# Swapping residues in an antibody against an IS200-like transposase protein

The starting design is an antibody Fv whose heavy and light variable domains sit together on a largely helical patch of the target, a transposase IS200-like domain-containing protein from Gammaproteobacteria.

Target: MPKPRKLQIALSETPYYHLISRCVRRAFLCGRTETYNFEHRRGWILARLHQLTRMFAIDIAAFALMSNHYHLVVRVDTTKAALWSYQDIIDRWQLLFQLPVLVERYLRGDSSGEAENQVVETILETWRSRLCDISWFMRCLNGILPTIGDRIPSGDWTH

Starting design: VH: EVQLVESGGGLVQPGGSLRLSCAASGFTFSKSYMHWVRQSPGKGLEWVARIHPKLNAARYADSVKGRFTISADTSKNTAYLQMNSLRAEDTAIYYCSRDSRSGGFYMEYWGQGTLVTVSS VL: DIQMTQSPILLSASVGDRVTITCRASQDIYNFLAWYQQRTNGSPRLLIYSASKLQSGVPSRFSGSRSGTDFTLTISSLQPEDEADYYCQQYSRSPLTFGAGTKVEIK

Modelled complex:
Amino acid sequence: MPKPRKLQIALSETPYYHLISRCVRRAFLCGRTETYNFEHRRGWILARLHQLTRMFAIDIAAFALMSNHYHLVVRVDTTKAALWSYQDIIDRWQLLFQLPVLVERYLRGDSSGEAENQVVETILETWRSRLCDISWFMRCLNGILPTIGDRIPSGDWTH
Amino acid sequence: EVQLVESGGGLVQPGGSLRLSCAASGFTFSKSYMHWVRQSPGKGLEWVARIHPKLNAARYADSVKGRFTISADTSKNTAYLQMNSLRAEDTAIYYCSRDSRSGGFYMEYWGQGTLVTVSS
Amino acid sequence: DIQMTQSPILLSASVGDRVTITCRASQDIYNFLAWYQQRTNGSPRLLIYSASKLQSGVPSRFSGSRSGTDFTLTISSLQPEDEADYYCQQYSRSPLTFGAGTKVEIK
């Protein structure tokens, strides 16, 4: 797993993280045995980064692709995430993941009561936190999707 | 029991300033969003600002951006609204409210309000 | 900004009547709507959240419903203490916005 490093760029009070990851073929990104050329992989990573910046409260400051690894400088904006409504969180989560049945029921107004509503609200607060989490961001970037298609996350991402 | 007590309202001339306080008790202040909502005969209920006290994350209505500052002191369990460059249209009863338990952005509890009058 | 259009502005009814108040959102807000009651000289009080969920301590004669972007607060049997102003508020997106209110009077 890439290790974040805090960079103090200029006089900013907001920390930046320098992420380095090997360009390893993953089942999600490289599930096909097609070309591994530099331009094809660059296209996939850039498209994924664009998608992820719409989801996460993480800004991309810089990106550099090398032959066998990439560098990424990100800024985590927890203030932005704290200001999201529940609908904002759901919309962002849906960009990549299916909604659980409980959340779908909540949106329809079909929940069975206060206890079910509290479970949904706990789920939404978990998603607020995850959408500020560099480890979750890197999992999504590298093609590991913890919930879609019943994919189980690699344990090595969080140890 | 949740209790919210506003103070600091009064009469002020246009261009003046006031600082409202909201003393809170009966809940974990640092984890609960706090709101200011005002009410006037011409505009009804109008949301003014919210803050997450622990994260110091704040949002404002466009009508008050640049003039009002919401803040919180978690050591005193108190939210504040600093109001600068006051205008006649800021005349209202100002309520503080505690958000829902999980940040749903609806006002679960309301104080009694404090009157602000901006007049020459 | 999401506009909340509330009707009627004024409603006059007798004790025991079924009363309905409507609120229309200018865009889809799902169930992210609250209803408040404000009695004369009082502060607002939460009645309904999530469009249809009754706040603790609120009498069961109050109910809320949603059809698309149209929301309804119903009082099944109006009581004298229900004479008040009623407001809807959306919390789907910032800024949070309220309806203009409905005054309910007892004949």

Residues are numbered sequentially along each chain, and the antibody's are marked heavy or light. Heavy Tyr33 and Arg50 hydrogen-bond to the backbone of target Ala82 and Leu83, while heavy Phe105 lies against target Leu83, Trp84 and Ser85. Light Tyr30 and Phe32 both rest on target Gln87 and Leu107, and light Arg93 forms salt bridges with target Asp88 and Asp91.

All structures and outcomes here are computed, and none is confirmed by experiment.

## 1. Light Lys53Asn

Problem: Does light Lys53Asn retain, exceed or fall short of the starting design's predicted binding?

Solution: It roughly retains it. The lysine, in CDR-L2, hydrogen-bonds to the backbone and side chain of target Ser111. Asparagine bonds to target Asn117 instead, so one polar partner may make up for another. The starting design remains the current lead.

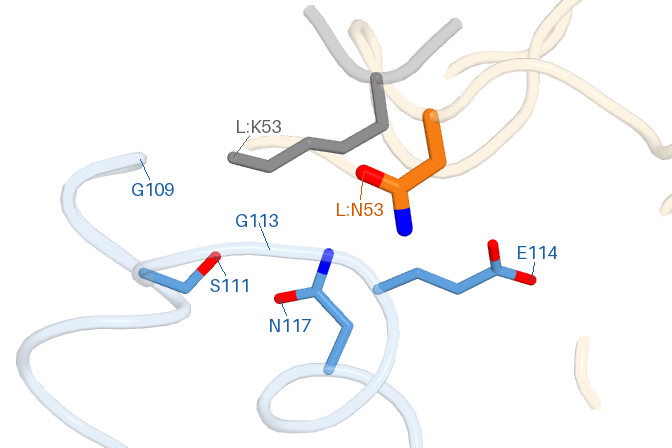
Light Lys53Asn, with the old side chain gray, the new one orange, and target Gly109, Ser111, Gly113, Glu114 and Asn117 blue. Each close-up shows one of several predicted models, with close polar atoms joined by dashes; only those that persist from model to model count as bonds in the text.

## 2. Light Phe32Thr

Problem: What does light Phe32Thr do to predicted binding?

Solution: It weakens it greatly. The CDR-L1 ring nestles against target Tyr86, Gln87, Tyr106 and Leu107, spanning separate helices. Threonine is probably too small to cover that surface, though this design cannot be placed reliably on the target. Phenylalanine stays.

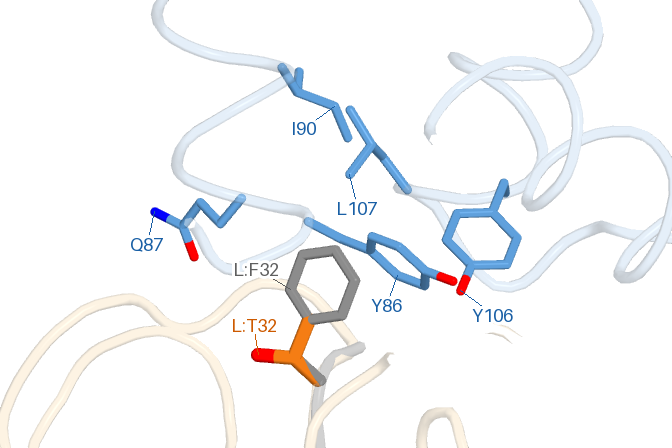
Light Phe32Thr, laid onto the earlier design's pose, with target Tyr86, Gln87, Ile90, Tyr106 and Leu107.

## 3. Light Ser52Asn

Problem: Which verdict describes the predicted binding consequence of light Ser52Asn?

Solution: Improvement. This CDR-L2 serine has no steady partner, whereas the longer asparagine hydrogen-bonds to the backbone of Gly109 in a target loop, a plausible source of the gain. Elsewhere, heavy Ser102 now touches and bonds to target Glu121, while light Asn31 loses its bond to the target Tyr106 backbone. This design becomes the current lead.

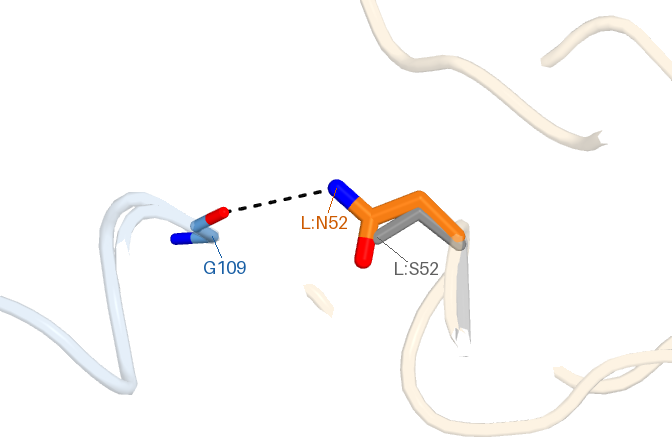
Light Ser52Asn beside target Gly109.

## 4. Light Ser92Thr

Problem: Suppose light Ser92Thr is present. Is the antibody predicted to become a poorer binder?

Solution: Yes, a much poorer one. This CDR-L3 position hydrogen-bonds through its backbone to target Ser85 both before and after the swap, so the contacts do not explain the drop. Threonine's extra methyl group may be hard to accommodate. Serine stays.

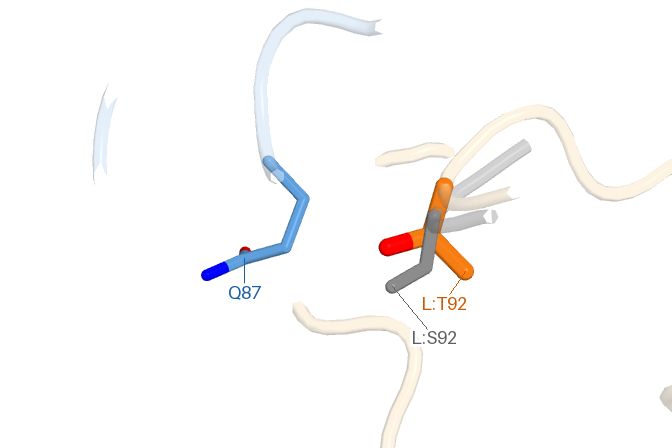
Light Ser92Thr beside target Gln87.

## 5. Light Ser92Tyr

Problem: Does light Ser92Tyr retain, exceed or fall short of the current lead's modelled binding?

Solution: It falls far short. The design has no dependable pose, so the fate of the backbone bond to target Ser85 is unknown. Tyrosine, like threonine, keeps a hydroxyl but adds bulk, which suggests that size is the trouble. The swap is dropped.

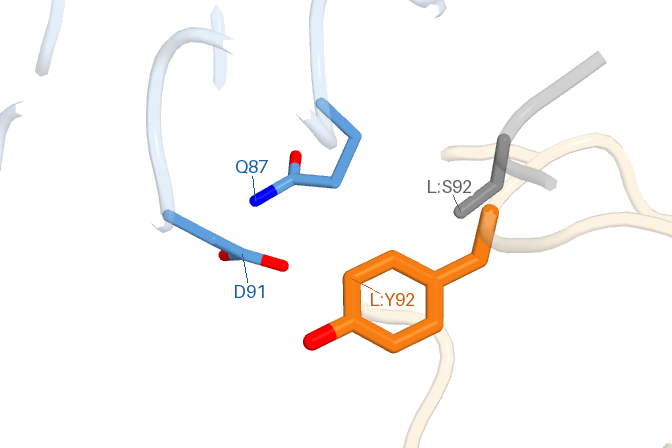
Light Ser92Tyr with target Gln87 and Asp91.

## 6. Heavy Ala57Phe

Problem: What does heavy Ala57Phe do to computed binding?

Solution: It weakens it sharply. Alanine's methyl group, in CDR-H2, tucks against target Thr79 and Leu83. A phenyl ring is also nonpolar but may not fit there; its contacts cannot be read because the placement is uncertain. Alanine stays.

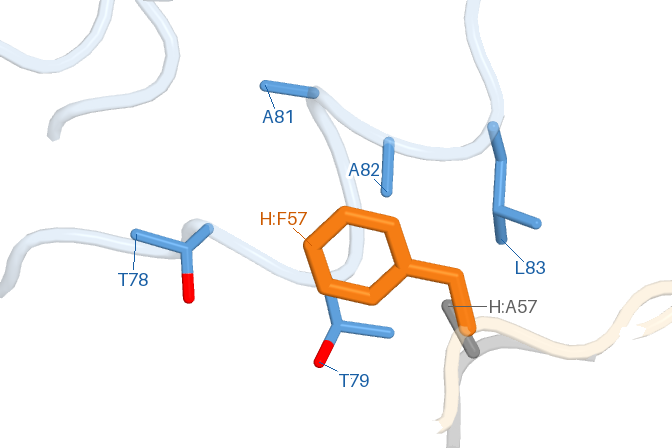
Heavy Ala57Phe, laid onto the earlier design's pose, with target Thr78, Thr79, Ala81, Ala82 and Leu83.

## 7. Light Asn52Ile

Problem: What follows for predicted binding from light Asn52Ile?

Solution: Decline. Isoleucine's side chain cannot hydrogen-bond and only grazes target Gly109. Light Asn31 regains its bond to the target Tyr106 backbone, apparently without making up the loss. With serine and isoleucine both trailing asparagine, this position seems to need reach and polarity together. Asparagine stays.

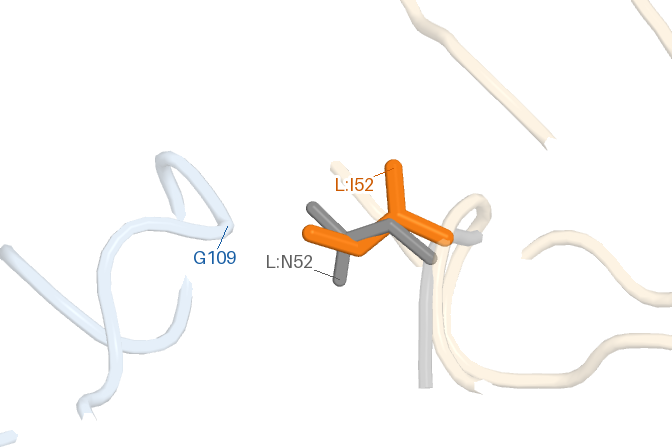
Light Asn52Ile beside target Gly109.

## 8. Light Ser92Arg

Problem: Suppose the current lead carries light Ser92Arg. Is it expected to be a poorer binder?

Solution: Yes, by a wide margin. Arginine could in principle pair with nearby target Asp88 or Asp91, but no trustworthy pose emerges to show that, or to confirm the old backbone bond to target Ser85. Threonine, tyrosine and arginine differ in chemistry yet are all larger than serine, pointing to limited room. The swap is dropped.

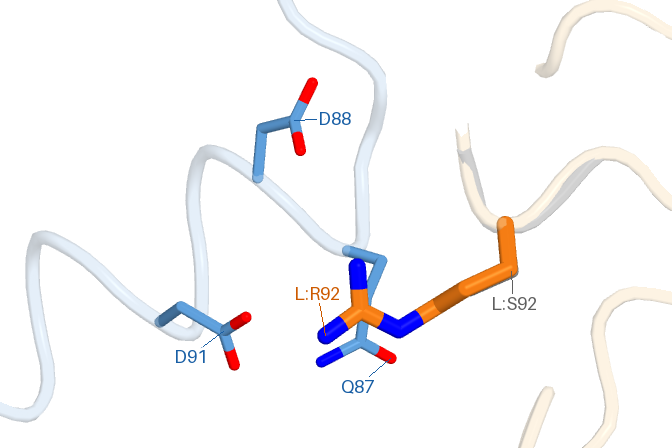
Light Ser92Arg, laid onto the earlier design's pose, with target Gln87, Asp88 and Asp91.

## 9. Heavy Gly104Thr

Problem: Does heavy Gly104Thr retain, exceed or fall short of the current lead's predicted binding?

Solution: It exceeds it. This CDR-H3 glycine merely brushes target Tyr86, while threonine supplies a side chain that presses against it. Filling that space, and perhaps stiffening the loop, may explain the gain. Heavy Arg59 also comes to touch target Leu83 as heavy Phe105 leaves it, and light Lys53 loses its bond to the target Ser111 side chain. The swap joins light Ser52Asn in the current lead.

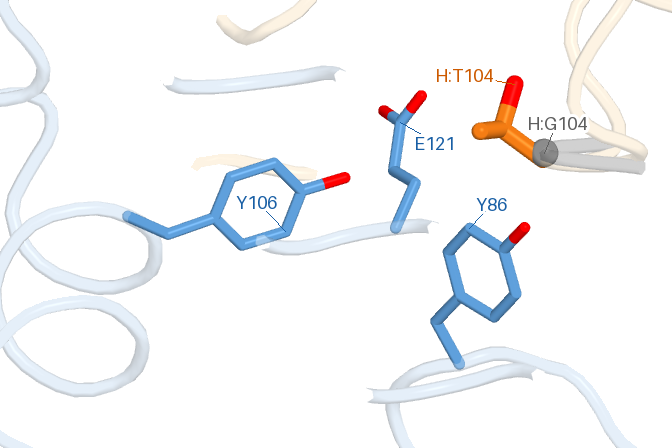
Heavy Gly104Thr with target Tyr86, Tyr106 and Glu121.

## 10. Heavy Phe105Val

Problem: What does heavy Phe105Val do to modelled binding?

Solution: It weakens it. Phenylalanine lies against target Trp84 and Ser85, but valine reaches only the latter. Other CDR-H3 contacts shift too: heavy Ser102 trades target Tyr86 and Glu121 for hydrogen bonds to target Glu125 and Arg128, and heavy Arg101 gains a salt bridge to target Glu121. These new polar contacts seem not to repay the losses. Phenylalanine stays.

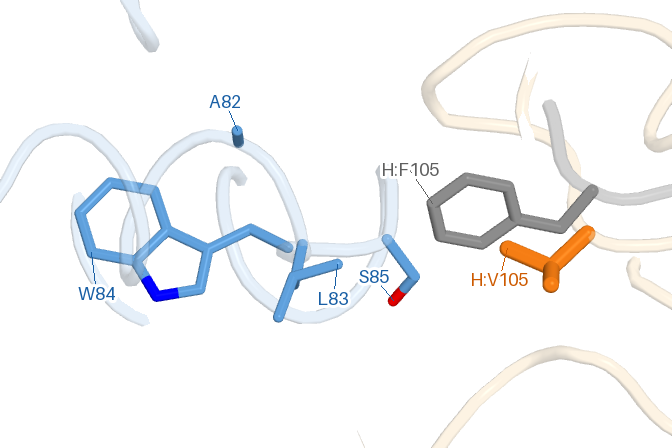
Heavy Phe105Val with target Ala82, Leu83, Trp84 and Ser85.

## 11. Light Asn31Ala

Problem: Which verdict sums up the predicted binding effect of light Asn31Ala?

Solution: Improvement. In the current lead this CDR-L1 asparagine only skims target Tyr106 through Gly109. With alanine, the position's backbone hydrogen-bonds to the backbone of target Leu107, perhaps because a smaller side chain allows a closer approach. Light Ser50 gains a bond to target Asn117 and light Lys53 settles against target Ser111 and Gly113, though heavy Arg101 loses a salt bridge to target Glu114. The swap is carried forward.

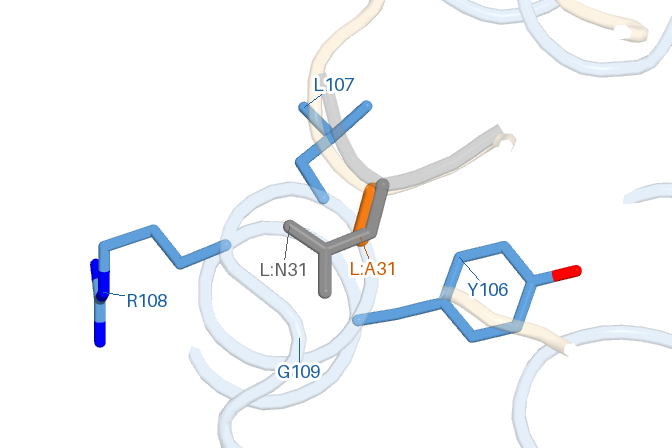
Light Asn31Ala with target Tyr106, Leu107, Arg108 and Gly109.

## 12. Heavy Arg59Leu

Problem: Suppose heavy Arg59Leu is present. Is the antibody predicted to become a poorer binder?

Solution: No, it is about as good as before. Both side chains lean on target Leu83 from CDR-H2, suggesting that this contact needs hydrocarbon surface more than charge. The current lead keeps arginine.

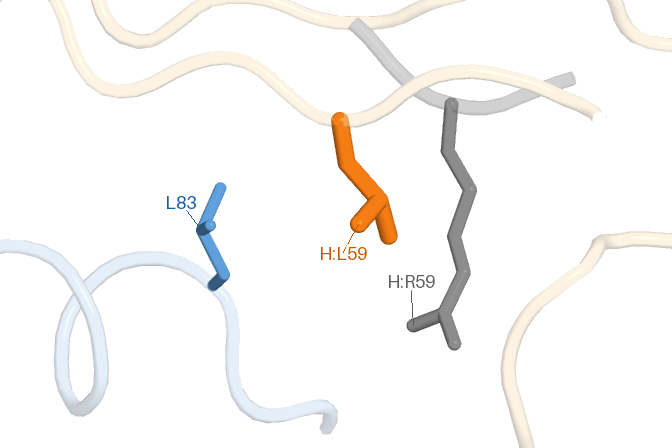
Heavy Arg59Leu beside target Leu83.

## 13. Heavy Ala57Arg

Problem: Does heavy Ala57Arg retain, exceed or fall short of the current lead's computed binding?

Solution: It falls short. Arginine touches and hydrogen-bonds to target Thr79 but gives up alanine's contact with target Leu83. Light Ser92 gains contact with target Gln87, while heavy Thr104 parts from target Glu121 and light Ser50 loses its bond to target Asn117. As with phenylalanine, bulk here may disturb the wider fit. Alanine stays.

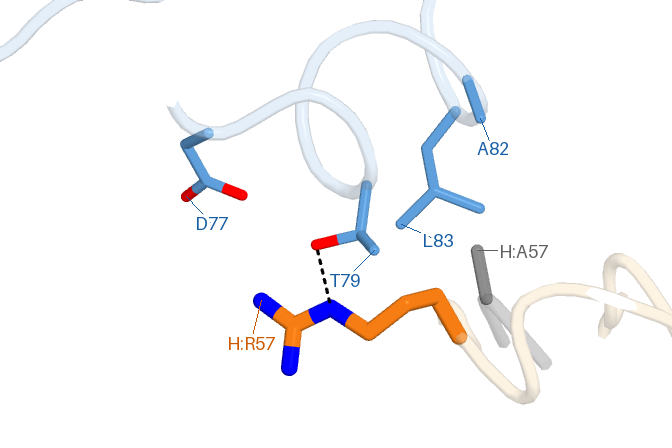
Heavy Ala57Arg with target Asp77, Thr79, Ala82 and Leu83.

## 14. Light Tyr30Asp

Problem: What does light Tyr30Asp do to predicted binding?

Solution: It weakens it severely. The CDR-L1 tyrosine covers target Gln87 and Leu107. Short, charged aspartate is probably a poor match for that partly nonpolar surface, although the modelled complex is too uncertain to show its contacts. Tyrosine stays.

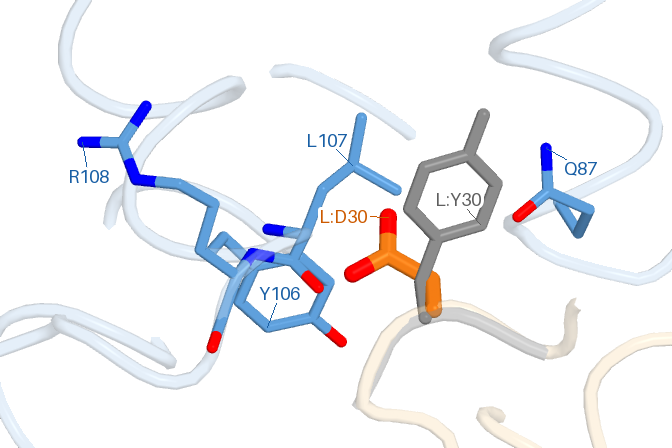
Light Tyr30Asp, laid onto the earlier design's pose, with target Gln87, Tyr106, Leu107 and Arg108.

## The final design and what the target wants

The best design combines light Asn31Ala/Ser52Asn with heavy Gly104Thr. It is predicted to bind far better than the start, and its interface is modelled with confidence.

Final design: VH: EVQLVESGGGLVQPGGSLRLSCAASGFTFSKSYMHWVRQSPGKGLEWVARIHPKLNAARYADSVKGRFTISADTSKNTAYLQMNSLRAEDTAIYYCSRDSRSGTFYMEYWGQGTLVTVSS VL: DIQMTQSPILLSASVGDRVTITCRASQDIYAFLAWYQQRTNGSPRLLIYSANKLQSGVPSRFSGSRSGTDFTLTISSLQPEDEADYYCQQYSRSPLTFGAGTKVEIK

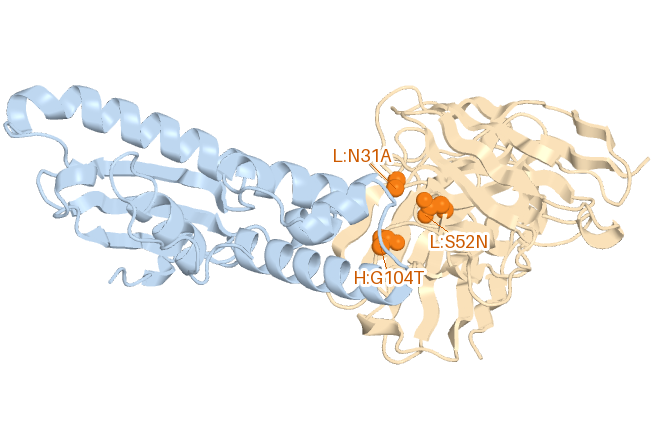
The whole final complex, with the target pale blue, the binder pale orange and the side chains that differ from the start as orange spheres.

The predictions favor an aromatic core: light Tyr30 and Phe32 over the surface around target Gln87 and Leu107, and heavy Phe105 against target Leu83 through Ser85. Around it they favor threonine over glycine at heavy 104 against target Tyr86, asparagine at light 52 to reach the target Gly109 backbone, and a small alanine at light 31. Heavy Tyr33, heavy Arg50 and light Arg93 keep their polar contacts in the final design, but no swap tests their importance.

Light 53 tolerates lysine or asparagine, and heavy 59 arginine or leucine. The predictions argue against shrinking the core aromatics, making light 52 nonpolar, or enlarging light Ser92 or heavy Ala57, where small side chains appear to fit best.